# Reading the interface of a minibinder for a Kiloniella phosphatase

The target was a low molecular weight phosphatase family protein from Kiloniella: MAQKPVHVLFLSTANSARSLIAETLLRDFGGGRVRTFSAGTQPDGQMLPLVEEFLEAKGYDTAGLFSKTHKLFMEDGAPDIDLVISISAPDENEPVLGPLGALRVHWQMPSIHALKASSDQKRFIKIIYKQLEDSICQALQPSWDGLSARDVQRLFEQVGPVTQQGNKLDNEFVPERYFGDFTGTELALA

The starting design was a 63-residue minibinder: MTEKEKKIKEYEELLKILAKAYFEVYDKEQTKKFSKEIKEFFKKAKELMRIVFMKIVKLKEEL

Predicted starting complex, target first:
Amino acid sequence: MAQKPVHVLFLSTANSARSLIAETLLRDFGGGRVRTFSAGTQPDGQMLPLVEEFLEAKGYDTAGLFSKTHKLFMEDGAPDIDLVISISAPDENEPVLGPLGALRVHWQMPSIHALKASSDQKRFIKIIYKQLEDSICQALQPSWDGLSARDVQRLFEQVGPVTQQGNKLDNEFVPERYFGDFTGTELALA
Amino acid sequence: MTEKEKKIKEYEELLKILAKAYFEVYDKEQTKKFSKEIKEFFKKAKELMRIVFMKIVKLKEEL
């Protein structure tokens, strides 16, 4: 018999790319172990169309995904959250949800909003998706039977980018502006 | 309380009502493939919430 699902909130600044991709991945790969949500501290109000297009091309259902304010999770009737995974770049303020009893994890990941060209954004989305996919699959690899919320917190801490030495890609991904000289093509396959 | 502040509060209450309905369905339905009816609900609900949220943002910018 499955135990009560862990309610996870992915929290970023804009809630238009990173947190929505993470929500999608954990929702679909986690099954009955989790209930997933996302929010932003300064939401754009819209998922980036390139992110929606990417996720749909991968076969994910994007119908329930949208950019929304974190304040909705502090209201009566909001889902109770067990674990907040905040996602921010080093040059962003770390997103903080208001007073909650939730456990916290921080993942360091660059923001798509530093990129203006759509070809750079498409490559960025692929890289971030792969990073998140790897981290989330690793957190889900062990059985969660008998684990407390604190144990689950530790799983997510161990697999995500927690410092500048975390889930970095090779040299081309860590330029001064994150992505250096991309060819401009939409998917320079690794 | 000014007229703009009153309207902001009204939109914030509406957003909370919409979000509550949205979260109840999304929490319940996310463990399985969404039906056509659920997808239609999400499409309408998130568009309404986006509109209400943007109205709040614009009114706050005017204060």

The binder laid two helices and their connecting loop across a site that included the target's F37 strand, its D61 to F66 loop, and helical residues E23, L72 and F73. Nothing was tested at the bench; every structure and effect on binding here was a model's prediction.

## 1. F34->Y, K39->Y, K46->E, R50->K

For these four mutations, the model expected binding to fall sharply, and it found no reliable pose. Binder K39 had formed a salt bridge with target D61, while binder K46 had donated hydrogen bonds to the backbone of the same loop. Tyrosine lacks the charge and glutamate cannot donate those bonds, so either loss could have mattered. The starting design remained the current lead.

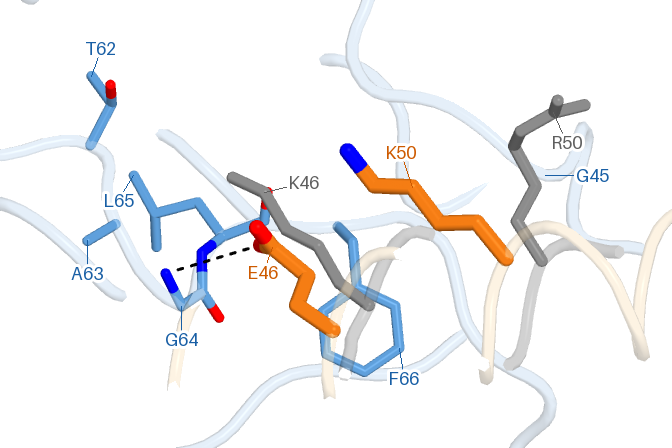
K46->E and R50->K beside target G45 and T62 to F66, with old side chains gray, new ones orange and target residues blue. In every panel, a dashed line is a polar contact in that particular model; a bond that most other predictions lack is treated as absent in the text.

## 2. D27->K, K39->R

When these two went into the binder, predicted affinity rose. Position 27, on the first helix, gave up its salt bridge with target R35 but kept its backbone hydrogen bond, and the lysine lay against target R35 and F37. Binder R39 preserved the bridge to target D61. The contacts did not explain the gain, but both mutations were carried forward.

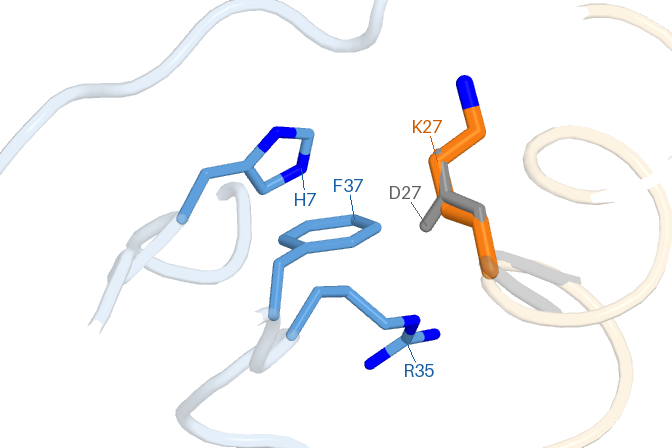
D27->K with target H7, R35 and F37.

## 3. Y22->W, Y26->F, R39->Y, K46->L

This set was expected to weaken the complex severely, and no trustworthy pose emerged. Binder Y22 had hydrogen bonded to the backbone of target G64, and binder Y26 to target E23. Both hydroxyls disappeared, along with the positive charges facing the target's D61 loop, so no single cause could be picked out.

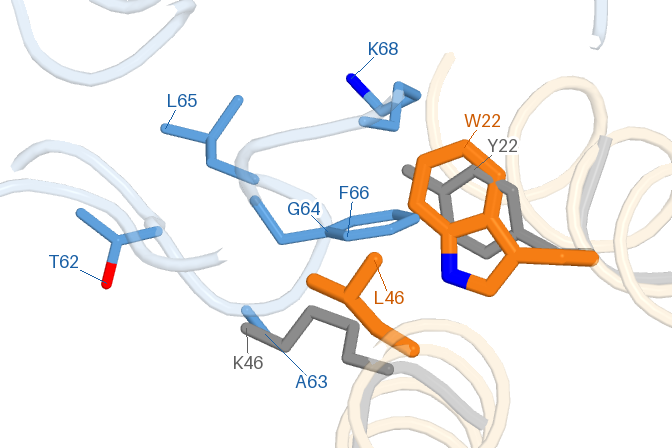
K46->L and Y22->W laid onto the earlier pose, near target T62 to F66 and K68.

## 4. E24->L

The model placed E24->L about level with the current lead. Neither side chain made lasting contact with the target from this first-helix position, which probably explained the indifference. The mutation was not kept.

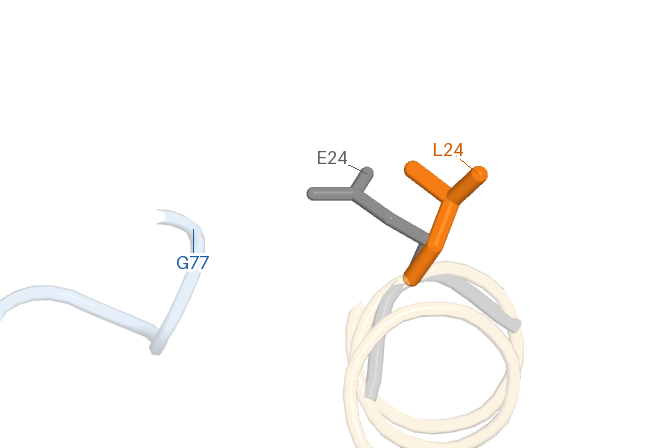
E24->L near target G77.

## 5. F23->L, F34->Y, R39->Y, R50->E

Here the model expected binding to fall, and the binder adopted a different pose. Binder position 23 left the largely hydrophobic patch of target F37, L72, F73 and P79 for target Q46, P49 and E52. Neither new tyrosine held target D61, and binder E50 moved to target F66, T69 and L72. With everything rearranged, individual effects were inseparable.

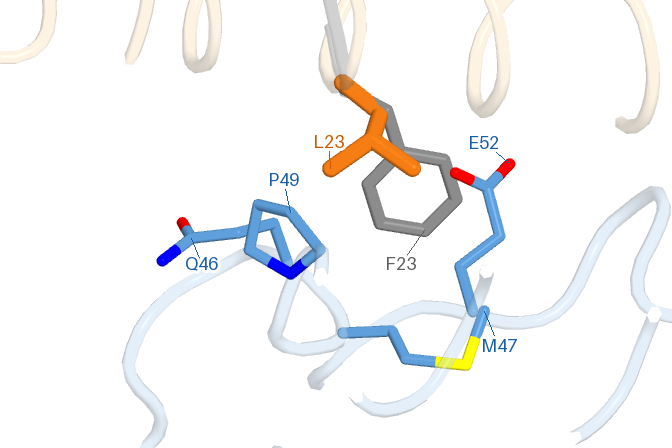
F23->L with the old binder laid onto the new pose, near target Q46, M47, P49 and E52.

## 6. F42->L

With F42->L in the binder's second helix, predicted affinity rose. Leucine rested on target A63 and G64, just as phenylalanine had. Binder K43 now reached target A63, and binder Y26 gained a hydrogen bond to target R27. Perhaps the smaller side chain let the helices settle better against these tiny residues. This mutant became the current lead.

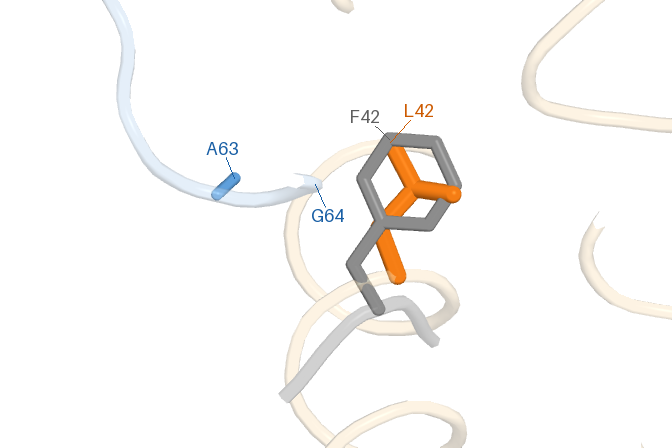
F42->L against target A63 and G64.

## 7. K20->Y, L42->I

This pair was expected to weaken the complex greatly. Binder Y20 made fuller contact with target G77, but binder I42 kept only target A63 and lost G64. Isoleucine branches close to the backbone and may have fitted less well than leucine, although the tyrosine could also have been responsible.

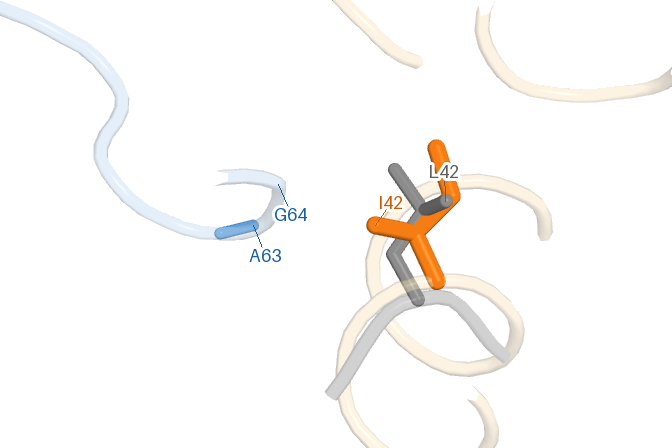
L42->I against target A63 and G64.

## 8. K46->M, M49->P

The prediction placed this mutant below the current lead. Binder M46 touched target A63 and G64 but could not replace lysine's hydrogen bonds to the backbone of target T62, A63 and L65. Binder P49 still met target F66, though proline tends to disrupt a helix. A new salt bridge from binder K43 to target D61 evidently did not compensate.

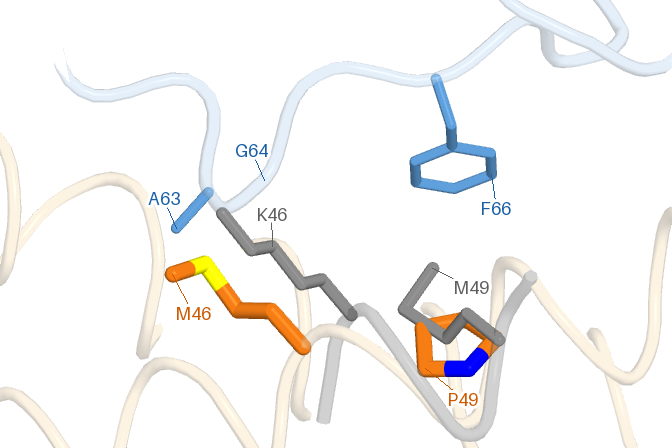
K46->M and M49->P with the old binder laid onto the new pose, near target A63, G64 and F66.

## 9. F23->L, K46->I

For this pair, the model expected binding roughly to hold. Binder L23 stayed on target F37, F73 and P79 while releasing K68 and L72. Binder I46 traded backbone hydrogen bonds for packing against target G64 and F66. So neither original residue was indispensable, perhaps because hydrophobic contact and small adjustments elsewhere made up the difference. The current lead stayed.

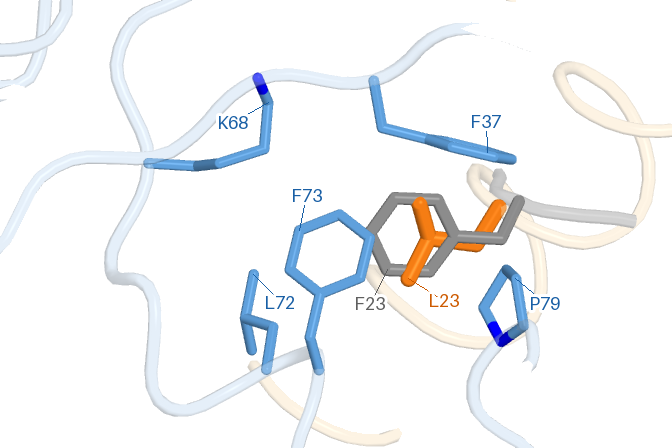
F23->L among target F37, K68, L72, F73 and P79.

## 10. K16->Q, F23->I, F53->L, K60->R

When these four went in, predicted affinity dropped steeply and the model could not settle on a pose. Binder K16 had paired with target E75, binder F23 had filled the hydrophobic patch, and binder F53 had covered target P43, G45 and T69. Shrinking both aromatics may have cost too much packing. Arginine at binder position 60 also retained a positive charge where lysine had neighbored target K71.

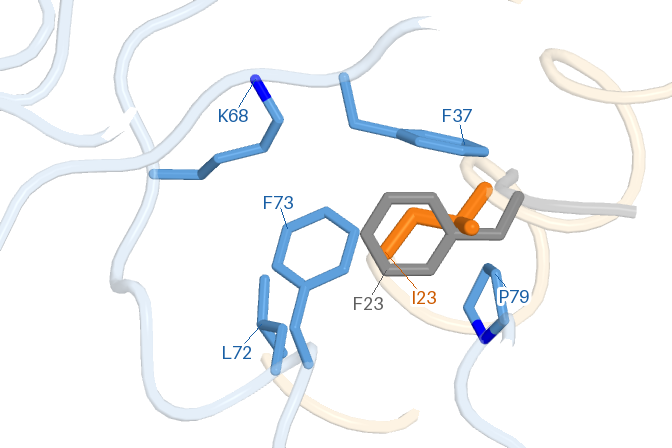
F23->I with target F37, K68, L72, F73 and P79.

## 11. Y26->H

Y26->H was expected to weaken the complex substantially. From the first helix, tyrosine had hydrogen bonded to target E23 and R27 while lying against F37 and G64. Histidine kept only target F37. This single mutation suggested that the position needed tyrosine's reach, with a ring for packing and a hydroxyl at the far end.

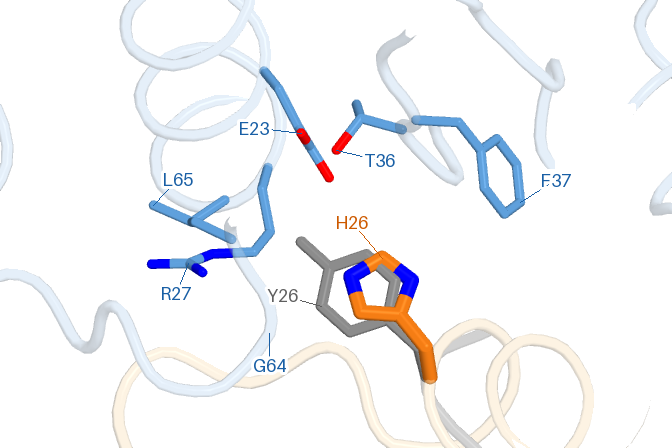
Y26->H with target E23, R27, T36, F37, G64 and L65.

## 12. F23->Y, F53->W

The model placed this mutant far below the current lead. Binder Y23 lost target K68 and L72, and binder W53 exchanged target T69 for D44. Leucine at position 23 had lost the same contacts without an overall penalty, so an ill-suited hydroxyl or the bulk of tryptophan seemed a likelier cause.

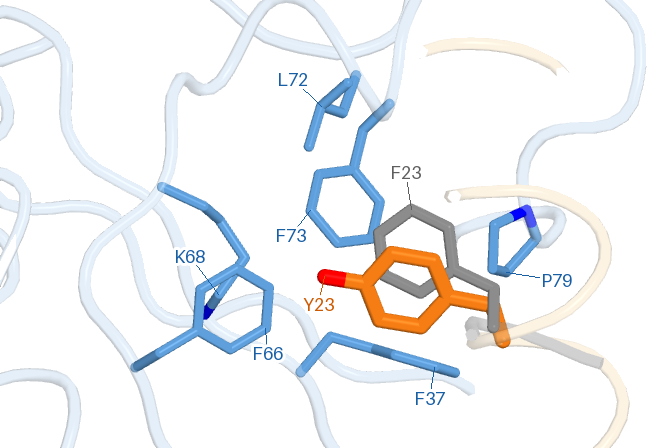
F23->Y among target F37, F66, K68, L72, F73 and P79.

## 13. Y26->F, F34->L, L42->I, R50->Q

For these mutations, the model expected a large fall in binding. Binder F26, like histidine, retained only target F37, consistent with a need for tyrosine's hydroxyl. But binder L34 also let go of target D61, and binder I42 only grazed target A63 and G64. Binder Q50 gained a hydrogen bond to the backbone of target G45, apparently too little to offset the losses.

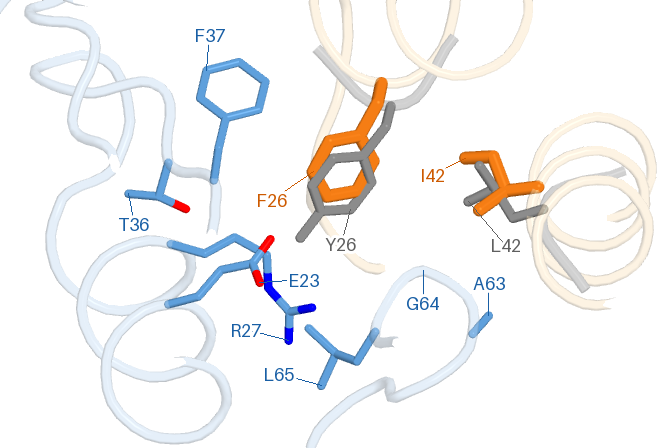
Y26->F and L42->I with target E23, R27, T36, F37 and A63 to L65.

## 14. K16->V, K32->P, A45->S, R50->Y

With these four in the binder, predicted affinity rose. Binder Y50 extended arginine's contact with target G45 to Q46, adding a hydrogen bond there. Binder P32 met target D28 and may have stiffened the connecting loop. Binder V16 touched target E75 without the former salt bridge, while binder S45 made no lasting contact. Binder Y26 lost its bond to target R27, so that bond appeared dispensable. No mutation could take sole credit, and all four entered the current lead.

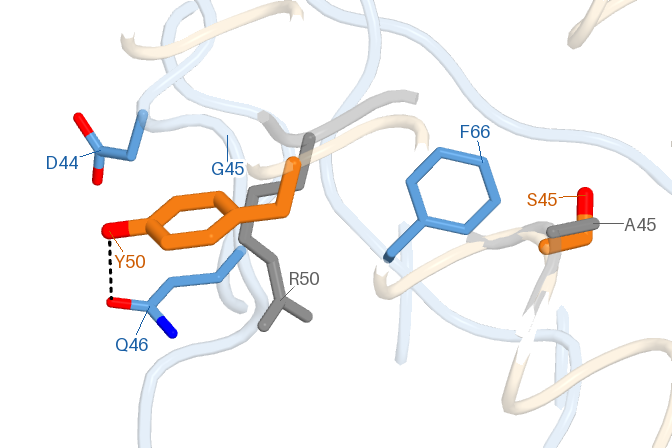
R50->Y and A45->S near target D44, G45, Q46 and F66.

## 15. K28->I

K28->I was expected to weaken the complex markedly. This first-helix lysine had only brushed target R35, and isoleucine made no steady contact. Yet the pose shifted, with binder Y22 losing its hydrogen bond to target G64 and binder A19 leaving target L72. The local contacts did not explain why.

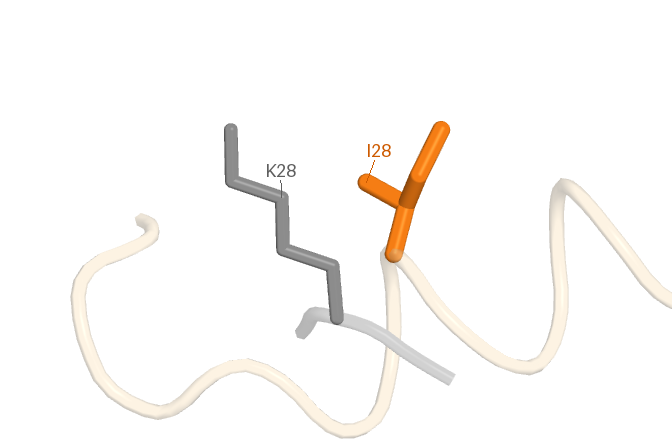
K28->I with the old binder laid onto the new pose, and no target residue close enough to draw.

## 16. F23->H, F34->Y

The prediction put this pair far below the current lead. Binder Y34 preserved phenylalanine's contacts with target D61, whereas binder H23 lost target L72. A polar ring in the hydrophobic patch was the more plausible cause, though the two mutations were not separated.

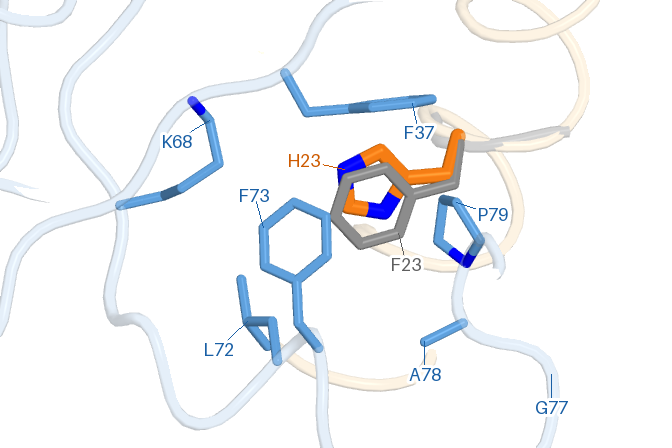
F23->H among target F37, K68, L72, F73 and G77 to P79.

## What the predictions favored

Mutant 14 was the best overall, carrying K16->V, D27->K, K32->P, K39->R, F42->L, A45->S and R50->Y. It was predicted to bind far better than the start, with a confidently modelled interface.

Its sequence was: MTEKEKKIKEYEELLVILAKAYFEVYKKEQTPKFSKEIREFLKKSKELMYIVFMKIVKLKEEL

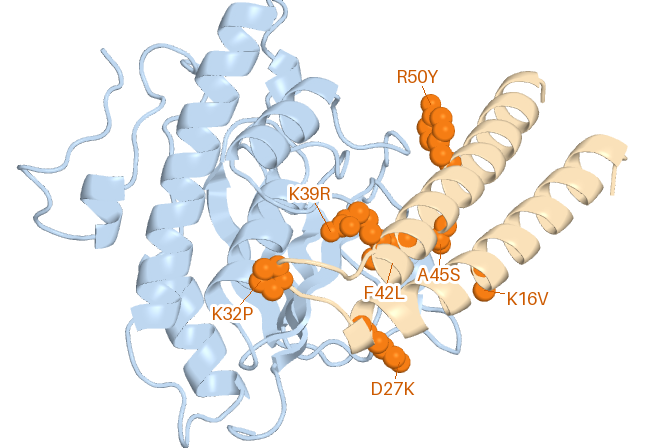
The whole final complex, with the target pale blue, the binder pale orange and side chains that differ from the start as orange spheres.

On the binder's first helix, the predictions favored tyrosine at 26, reaching target E23, and a nonpolar residue at 23 for the patch around target F37 and F73, with leucine tolerated in one pairing. Along the target's D61 to F66 loop, they favored leucine over phenylalanine at binder 42 and retained a positive charge at 39. Binder Y22 and K46 bonded to that loop's backbone, although isoleucine could stand in at 46. Binder Q30 held target T36, and binder Y50 and F53 covered target P43 to Q46.

The clearest things to avoid were binder Y26->H and K28->I, each costly alone in the model. Polar rings at binder 23, tyrosine at 34 or 39, isoleucine at 42 and proline at 49 also looked unfavorable, but only ever appeared alongside other mutations.